The surface this nanobody covered was mostly helical, with a nonpolar patch of proline, leucine, alanine and methionine bordered by a histidine and a few charged side chains. It belonged to a DUF1330 domain-containing protein from Pseudomonadota.

Target sequence: MTALVLIDLTVHDLPAMTHYEGSVIALARRFGGKPLVKELHPEIIEGQWSPTWLVVLEFPNRQAVRDFYDAPDYQPLKAMRQTAATSNGLIVVGE

Starting nanobody: EVQLVESGGGLVQPGGSLTLSCAASGSTSSIFLRAWYRQAPGKKRELVAGIFSDGRIVYADSVKGRFTISRDNAKNSVYLQMNSLRAEDTAVYYCAVMLGLFDGELHWGQGTLVTVSS

Predicted complex (target, then binder):
């Protein structure tokens, strides 16, 4: 089952996020991931949620997402991202 | 291709200090990240400290305040100063680099053993 990772970011250090973004996309591809969406100005249709930076990645399955998150290669990139942004993320499995 | 050679491991008493060194050779012109990892017996390899090309430094919570990562770009080397060592710091320590901003892959050294024991 194809899995999507939806990430909502509040960025407060843009240069660090730029460094992070390039490397994490390359790493994600090694796990079969690919970027589908990067949206910096989402149009709010309804509700109180008002994100300012949304990313969607597609992976072959949920296990591939977990393998990516657990990879030694990701750990320093994750730490860099955590200094530069507050994030919320989740996995959505498609049909 | 990049080659990494660690040195400085050994036996040390609790509370003691060691300095690990890692020299890089080969294709080193665009190293994005230099890092130290460790692996204790029966445990996963874990990040200890990293220094990015822009100078940002990250540490594992377990070593903050005791370990210091530094680099010497002229010598293509990265160092880990380990102070106030504890028994739980016993592990094989690995140097690792990530080449290029868009590479995303770690390249590993062979490791150097640090044993903290009385």
């Amino acid at each position: 089952m194809t899995a999507l990772v939806l990430i909502d970011l509040t960025v407060h250090d843009l240069p660090a996020m730029t460094h992070y973004e390039g490397s994490v996309i390359a790493l994600a591809r090694r796990f079969g991931g690919k970027p589908l969406v990067k949206e910096l100005h989402p149009e709010i249709i309804e509700g109180q949620w008002s994100p300012t930076w949304l990313v969607v990645l597609e992976f072959p399955n949920r296990q591939a997402v977990r393998d990516f998150y657990d990879a030694p290669d990701y750990q320093p990139l994750k730490a860099m991202r955590q200094t530069a942004a507050t994030s919320n993320g989740l996995i959505v499995v498609g049909e | 291709e990049v080659q990494l050679v660690e040195s400085g491991g050994g036996l040390v008493q609790p509370g003691g200090s060691l300095t690990l060194s890692c020299a890089a050779s080969g294709s080193t012109s665009s190293i994005f990240l230099r890092a130290w990892y460790r692996q204790a017996p029966g445990k996963k390899r874990e990040l200890v400290a990293g220094i990015f090309s822009d100078g940002r430094i990250v540490y594992a919570d377990s070593v903050k305040g005791r370990f210091t990562i530094s680099r010497d770009n002229a010598k293509n080397s990265v160092y880990l100063q380990m102070n106030s060592l504890r028994a739980e710091d016993t592990a094989v320590y690995y140097c690792a680099v990530m080449l290029g901003l868009f590479d995303g892959e770690l390249h590993w050294g062979q490791g150097t053993l640090v044993t903290v024991s009385s």

Every structure and outcome here came from computation, with no affinity measured. Residues were numbered sequentially along each chain, not by an antibody scheme.

At the start, the binder's CDR1 and CDR2 covered target His19, Pro76 and Met80, while CDR3 reached target Ser23, Arg30 and Asp73. The framework took part too, with Tyr37 and Trp108 resting on target Pro72. Each variant was made from the running best and compared with it.

## Variant 1: F32Y/M98N/L106K

Editing CDR1 and CDR3 with F32Y/M98N/L106K greatly reduced predicted binding. Binder Phe32 had rested on target His19, Met98 on target Asp73 and Leu77, and Leu106 on target Pro72 and Asp73. The variant could not be placed reliably. Making two nonpolar side chains polar may have spoiled their packing, but no edit was isolated.

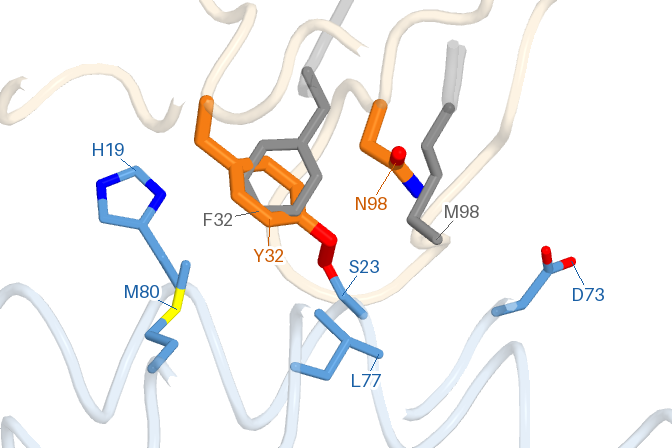
F32Y and M98N are shown near target His19, Asp73 and Leu77, with old side chains gray, new ones orange and target residues blue. Each close-up shows one of several predicted models, with close polar atoms joined by dashes; the text counts only contacts that most of the models share.

## Variant 2: F52L/D54H/F102W

With F52L/D54H/F102W, predicted binding fell sharply. In CDR2, Phe52 had covered target Pro76 and Met80, and Asp54 had hydrogen-bonded to target His19, while CDR3's Phe102 lay against target Gly22. No dependable pose emerged, so the lost ring, the lost carboxylate and the bulkier tryptophan all remained possible causes.

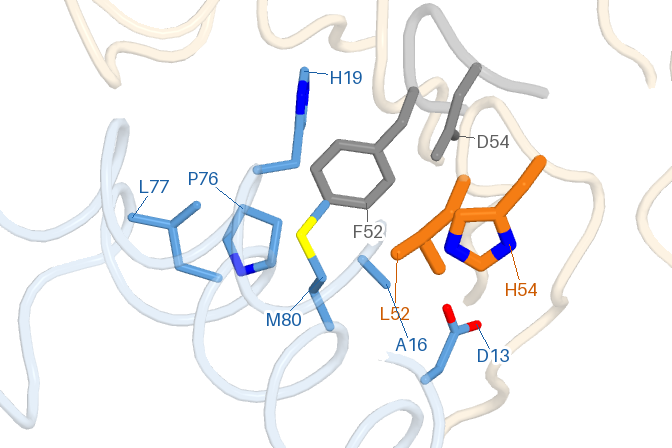
F52L and D54H are shown with target His19, Pro76 and Met80.

## Variant 3: F32Y/F102Y/E105R

F32Y/F102Y/E105R improved predicted binding, and all three edits were carried forward. Binder Tyr32 kept the packing on target His19, while Tyr102 only grazed target Gly22 and Ala26. Binder Arg105 lay against target Arg30 as the glutamate had, now bringing like charges together. These contacts did not explain the gain.

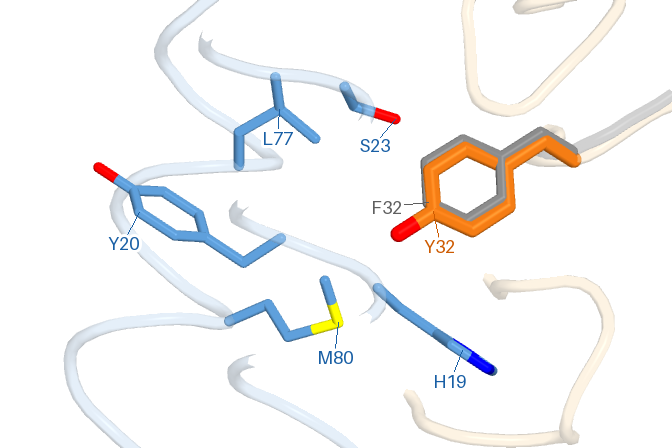
F32Y is shown beside target His19 and Ser23.

## Variant 4: R105D

The single CDR3 edit R105D greatly reduced predicted binding. The aspartate replaced the like-charge pairing with a salt bridge to target Arg30, but it also sat close to target Asp73. Repulsion there may have outweighed the bridge, since a charge feels all of its neighbours.

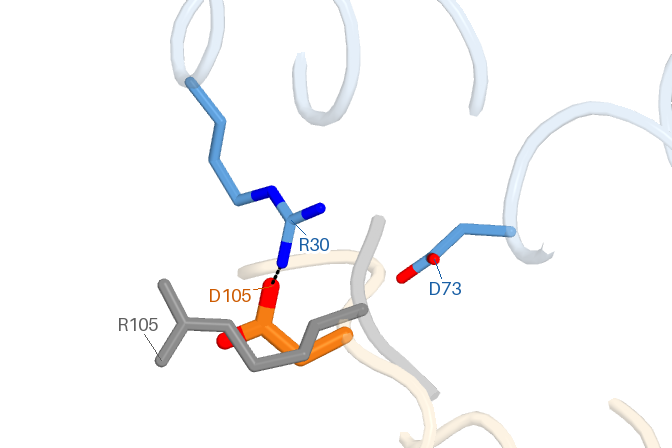
R105D is shown with target Arg30 and Asp73.

## Variant 5: Y32D/R56L/G100D

Predicted binding was reduced by Y32D/R56L/G100D, one edit in each CDR. Binder Asp32 gave up the packing on target His19. Binder Leu56 still touched target Met80 but lacked arginine's salt bridge to Asp13 and its contact with Ala16. Binder Asp100 found no steady partner, and a new salt bridge from framework Lys44 to target Asp70 apparently did not compensate.

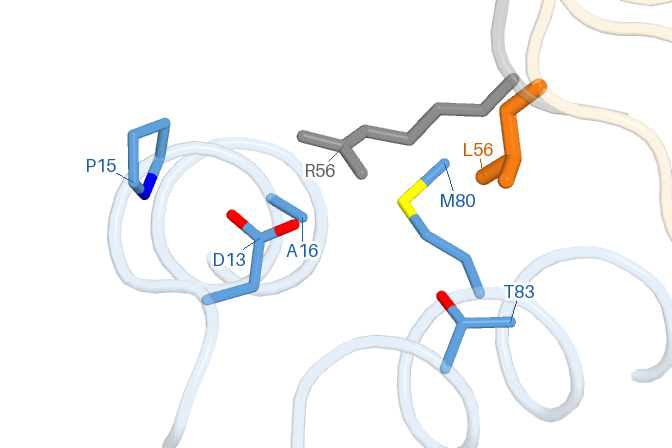
R56L is shown near target Asp13, Ala16 and Met80.

## Variant 6: D103Y/G104W/L106Y

D103Y/G104W/L106Y added aromatic rings to CDR3, and predicted binding dropped steeply. The backbones of binder Gly104 and Leu106 had hydrogen-bonded to target Arg30 and Asp73, respectively. Crowding was a plausible cause, though the variant had no trustworthy pose to confirm it.

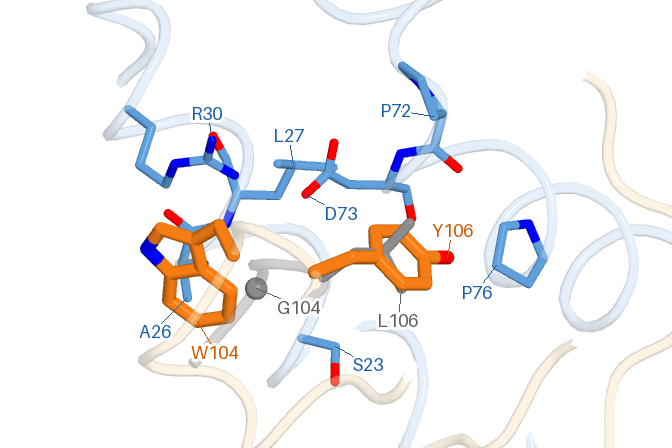
G104W and L106Y are laid onto the earlier pose, near target Arg30, Pro72 and Asp73.

## Variant 7: D103Y

D103Y alone improved predicted binding and joined the running best. The tyrosine packed against target Ala26, which the aspartate had only brushed, and a ring probably suited that methyl group. Elsewhere, binder Tyr32 gained hydrogen bonds to target His19 and Ser23, and binder Phe52 reached His19. Binder Leu101 left that histidine, and Leu106 lost its backbone bond to target Asp73.

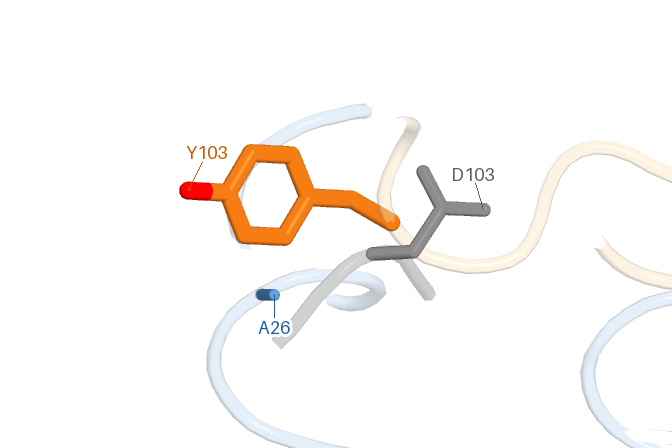
D103Y is shown next to target Ala26.

## Variant 8: I57T/L101S/Y103D

The combination I57T/L101S/Y103D reduced predicted binding. Neither residue at CDR2 position 57 held a steady contact, and in CDR3 the disengaged Leu101 became a serine that merely skimmed the target. Binder Asp103 gave up the packing on target Ala26, and Phe52 left target His19. Those losses may have mattered, although the edits were not separated.

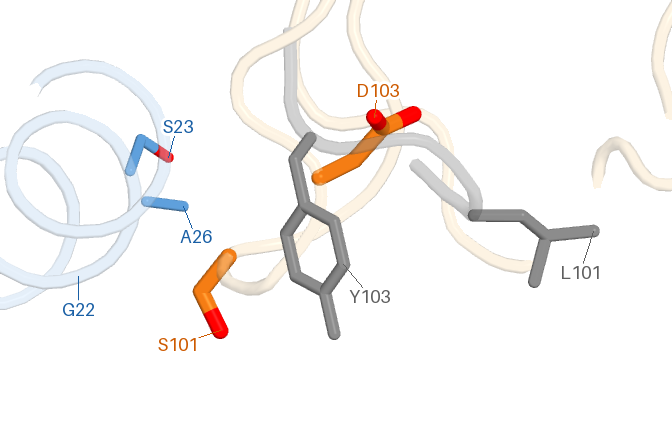
Y103D and L101S are shown with target Gly22, Ser23 and Ala26.

## Variant 9: V58Y

In CDR2, V58Y strongly reduced predicted binding. Valine had touched target Ala79 and Met80, whereas tyrosine kept only Ala79. Binder Tyr32 lost its hydrogen bonds and Phe52 its contact with target His19, although binder Leu101 and Leu106 regained earlier contacts. The larger ring seemed to change how the neighbouring loops sat.

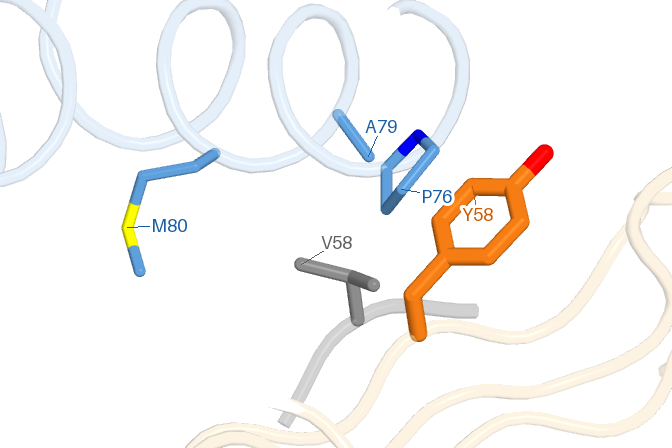
V58Y is shown beside target Pro76, Ala79 and Met80.

## Variant 10: I57T/V58Y/G100D

Predicted binding was much reduced with I57T/V58Y/G100D. The pose shifted, binder Thr57 stayed unengaged, and Tyr58 again touched only target Ala79. Binder Asp100 hydrogen-bonded to target His19, and Arg56 to target Thr83. These gains apparently fell short, as binder Tyr32 and Phe52 suffered the same losses as with V58Y alone.

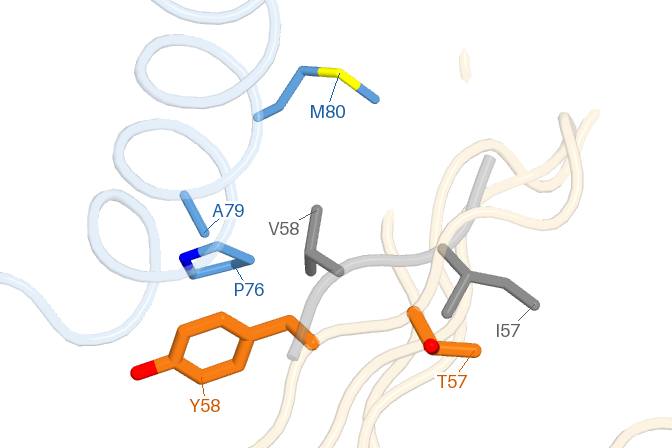
V58Y and I57T are shown near target Ala79 and Met80.

## Variant 11: G100D

On its own, G100D reduced predicted binding. Neither glycine nor aspartate made a steady contact from this CDR3 position, and binder Tyr102 gained packing on target Ala26. The contacts left the decline unexplained.

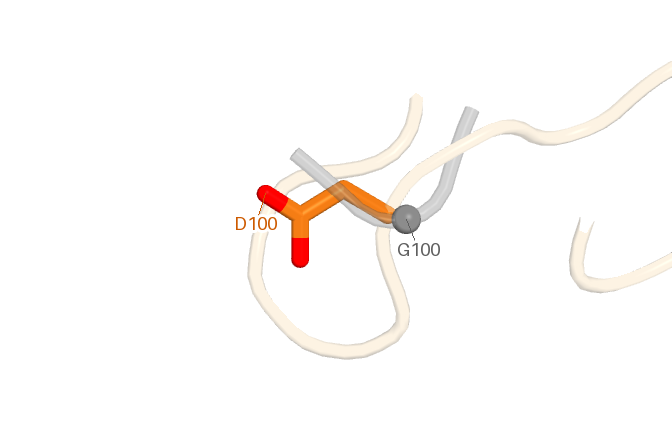
G100D is shown with no target residue close enough to draw.

## Variant 12: D54S

D54S, in CDR2, lowered predicted binding. Aspartate had hydrogen-bonded to target His19, which serine scarcely reached. The shorter, neutral side chain was probably a poorer partner for the imidazole ring.

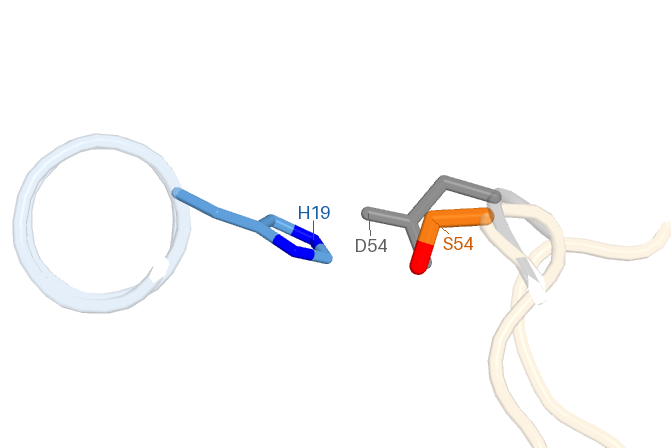
D54S is shown with target His19.

## Variant 13: F52W/D54N/R56V

Reworking CDR2 with F52W/D54N/R56V reduced predicted binding by a wide margin. Binder Phe52 had nestled among target His19, Pro76, Leu77 and Met80, where tryptophan may have been too large. The other edits removed the charges facing target His19 and Asp13. Without a credible pose, these effects could not be told apart.

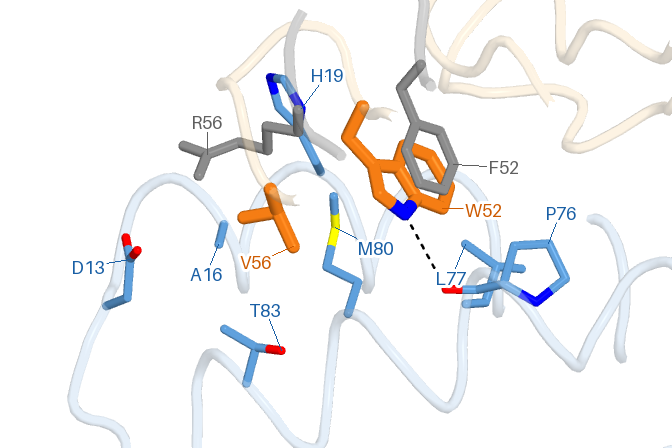
F52W and R56V are shown near target Asp13, His19, Pro76 and Met80.

## Variant 14: V58Y/G100D/Y103D

Together, V58Y/G100D/Y103D improved predicted binding and gave the new running best. Binder Asp100 hydrogen-bonded to target His19 through both backbone and side chain, Tyr58 lay on target Ala79, and Asp103 let go of target Ala26. Binder Arg56, Met98 and Leu106 gained contacts with target Thr83, Leu77 and Asp73, respectively. Meanwhile, binder Tyr32 lost its hydrogen bonds and Phe52 left target His19.

V58Y and G100D had each been unfavorable alone, and also together alongside I57T with Tyr103 in place. The edits therefore seemed to depend on one another, perhaps because releasing target Ala26 let CDR3 settle differently.

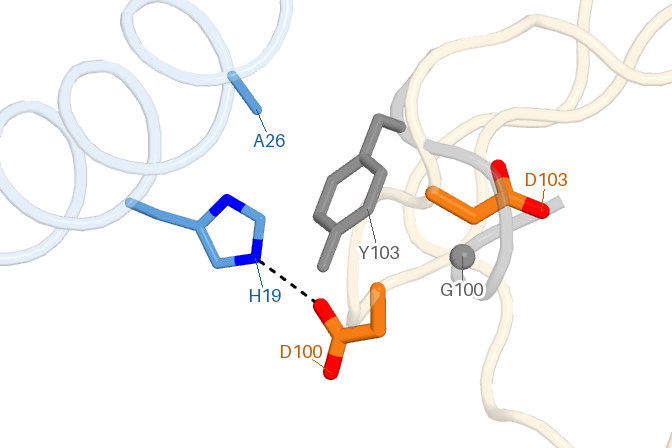
Y103D and G100D are shown with target His19 and Ala26.

## Variant 15: Y102F

Removing a CDR3 hydroxyl with Y102F reduced predicted binding. By this stage, binder Tyr102 lay against target Ser23, Ala26 and Leu27 and hydrogen-bonded to Asp73. Phenylalanine sat instead on target His19 and Gly22, suggesting that the hydroxyl had held the ring in place.

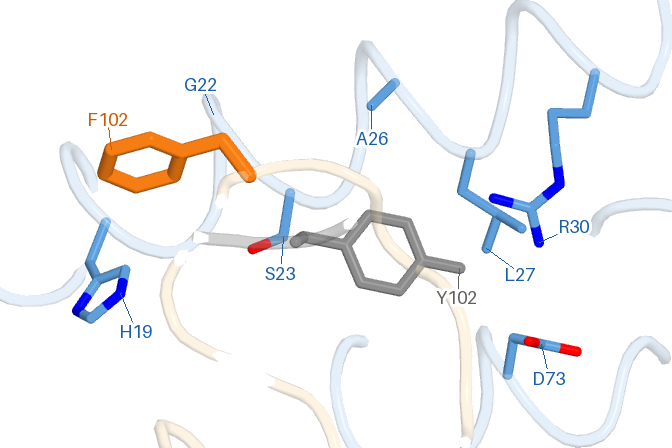
Y102F is shown among target His19, Gly22, Ser23, Leu27 and Asp73.

## Variant 16: R56T/M98L/L106N

R56T/M98L/L106N brought a large reduction in predicted binding. Threonine could not reproduce binder Arg56's salt bridge to target Asp13. The CDR3 edits changed the shape of the side chain on target Leu77 and made the one on target Pro72 polar. Any of these might have contributed, and the variant's placement was too uncertain to say more.

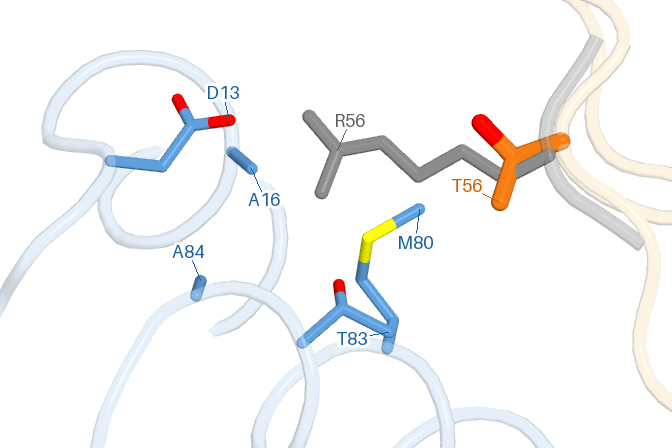
R56T is laid onto the earlier pose, near target Asp13, Met80 and Thr83.

## Variant 17: Y32H

With Y32H in CDR1, predicted binding was greatly reduced. The histidine kept the packing on target His19 and even added a hydrogen bond. However, binder Asp100 lost its side-chain bond to that residue, and Arg56 came off target Met80. The new bond may have competed with a more useful one.

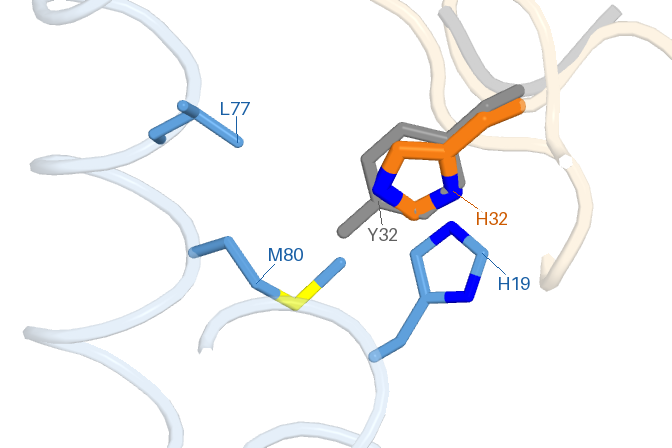
Y32H is shown beside target His19, Leu77 and Met80.

## Variant 18: L33A/R56N/D100E

L33A/R56N/D100E sharply reduced predicted binding. Alanine trimmed the CDR1 side chain that had covered target Pro76, asparagine removed the charge facing target Asp13, and glutamate lengthened the partner of target His19. No convincing pose was found, so the cause remained open.

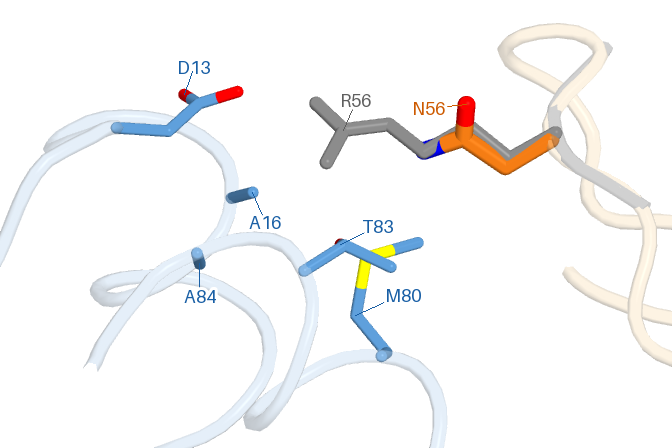
R56N is laid onto the earlier pose, beside target Asp13, Met80 and Thr83.

## The design and its target

The overall best was variant 14, which differed from the start by F32Y/V58Y/G100D/F102Y/E105R. Its predicted binding was greatly improved over the starting design, and its interface was modelled with moderate confidence.

Final nanobody: EVQLVESGGGLVQPGGSLTLSCAASGSTSSIYLRAWYRQAPGKKRELVAGIFSDGRIYYADSVKGRFTISRDNAKNSVYLQMNSLRAEDTAVYYCAVMLDLYDGRLHWGQGTLVTVSS

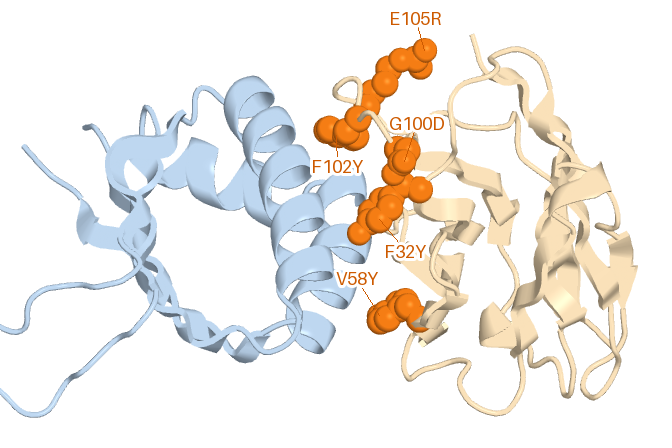
The whole complex is shown with the target pale blue, the binder pale orange and the side chains that differ from the start as orange spheres.

The predictions favored nonpolar cover for the target's stretch from Pro72 to Met80. Binder Leu33, Phe52, Met98 and Leu106 supplied it, along with framework Tyr37, Leu47 and Trp108, while the long, positive Arg56 reached target Asp13. These positions were edited only in groups or not at all, so their individual roles were inferred.

Around target His19, the predictions favored binder Tyr32 over histidine, and Asp54 over serine when tested, although Asp54 had no steady contact in the final model. Binder Asp100 and Tyr58 were favored only together, with Asp103 and Ile57 present. Near target Asp73, the preference was for a hydroxyl-bearing ring at binder position 102 and for arginine over aspartate at 105.

The predictions argued against combinations that removed binder Arg56, resized Phe52, made the nonpolar contacts polar or put large rings at both 104 and 106. They also warned against judging an edit by one new salt bridge or hydrogen bond, whose worth appeared to depend on the residues around it.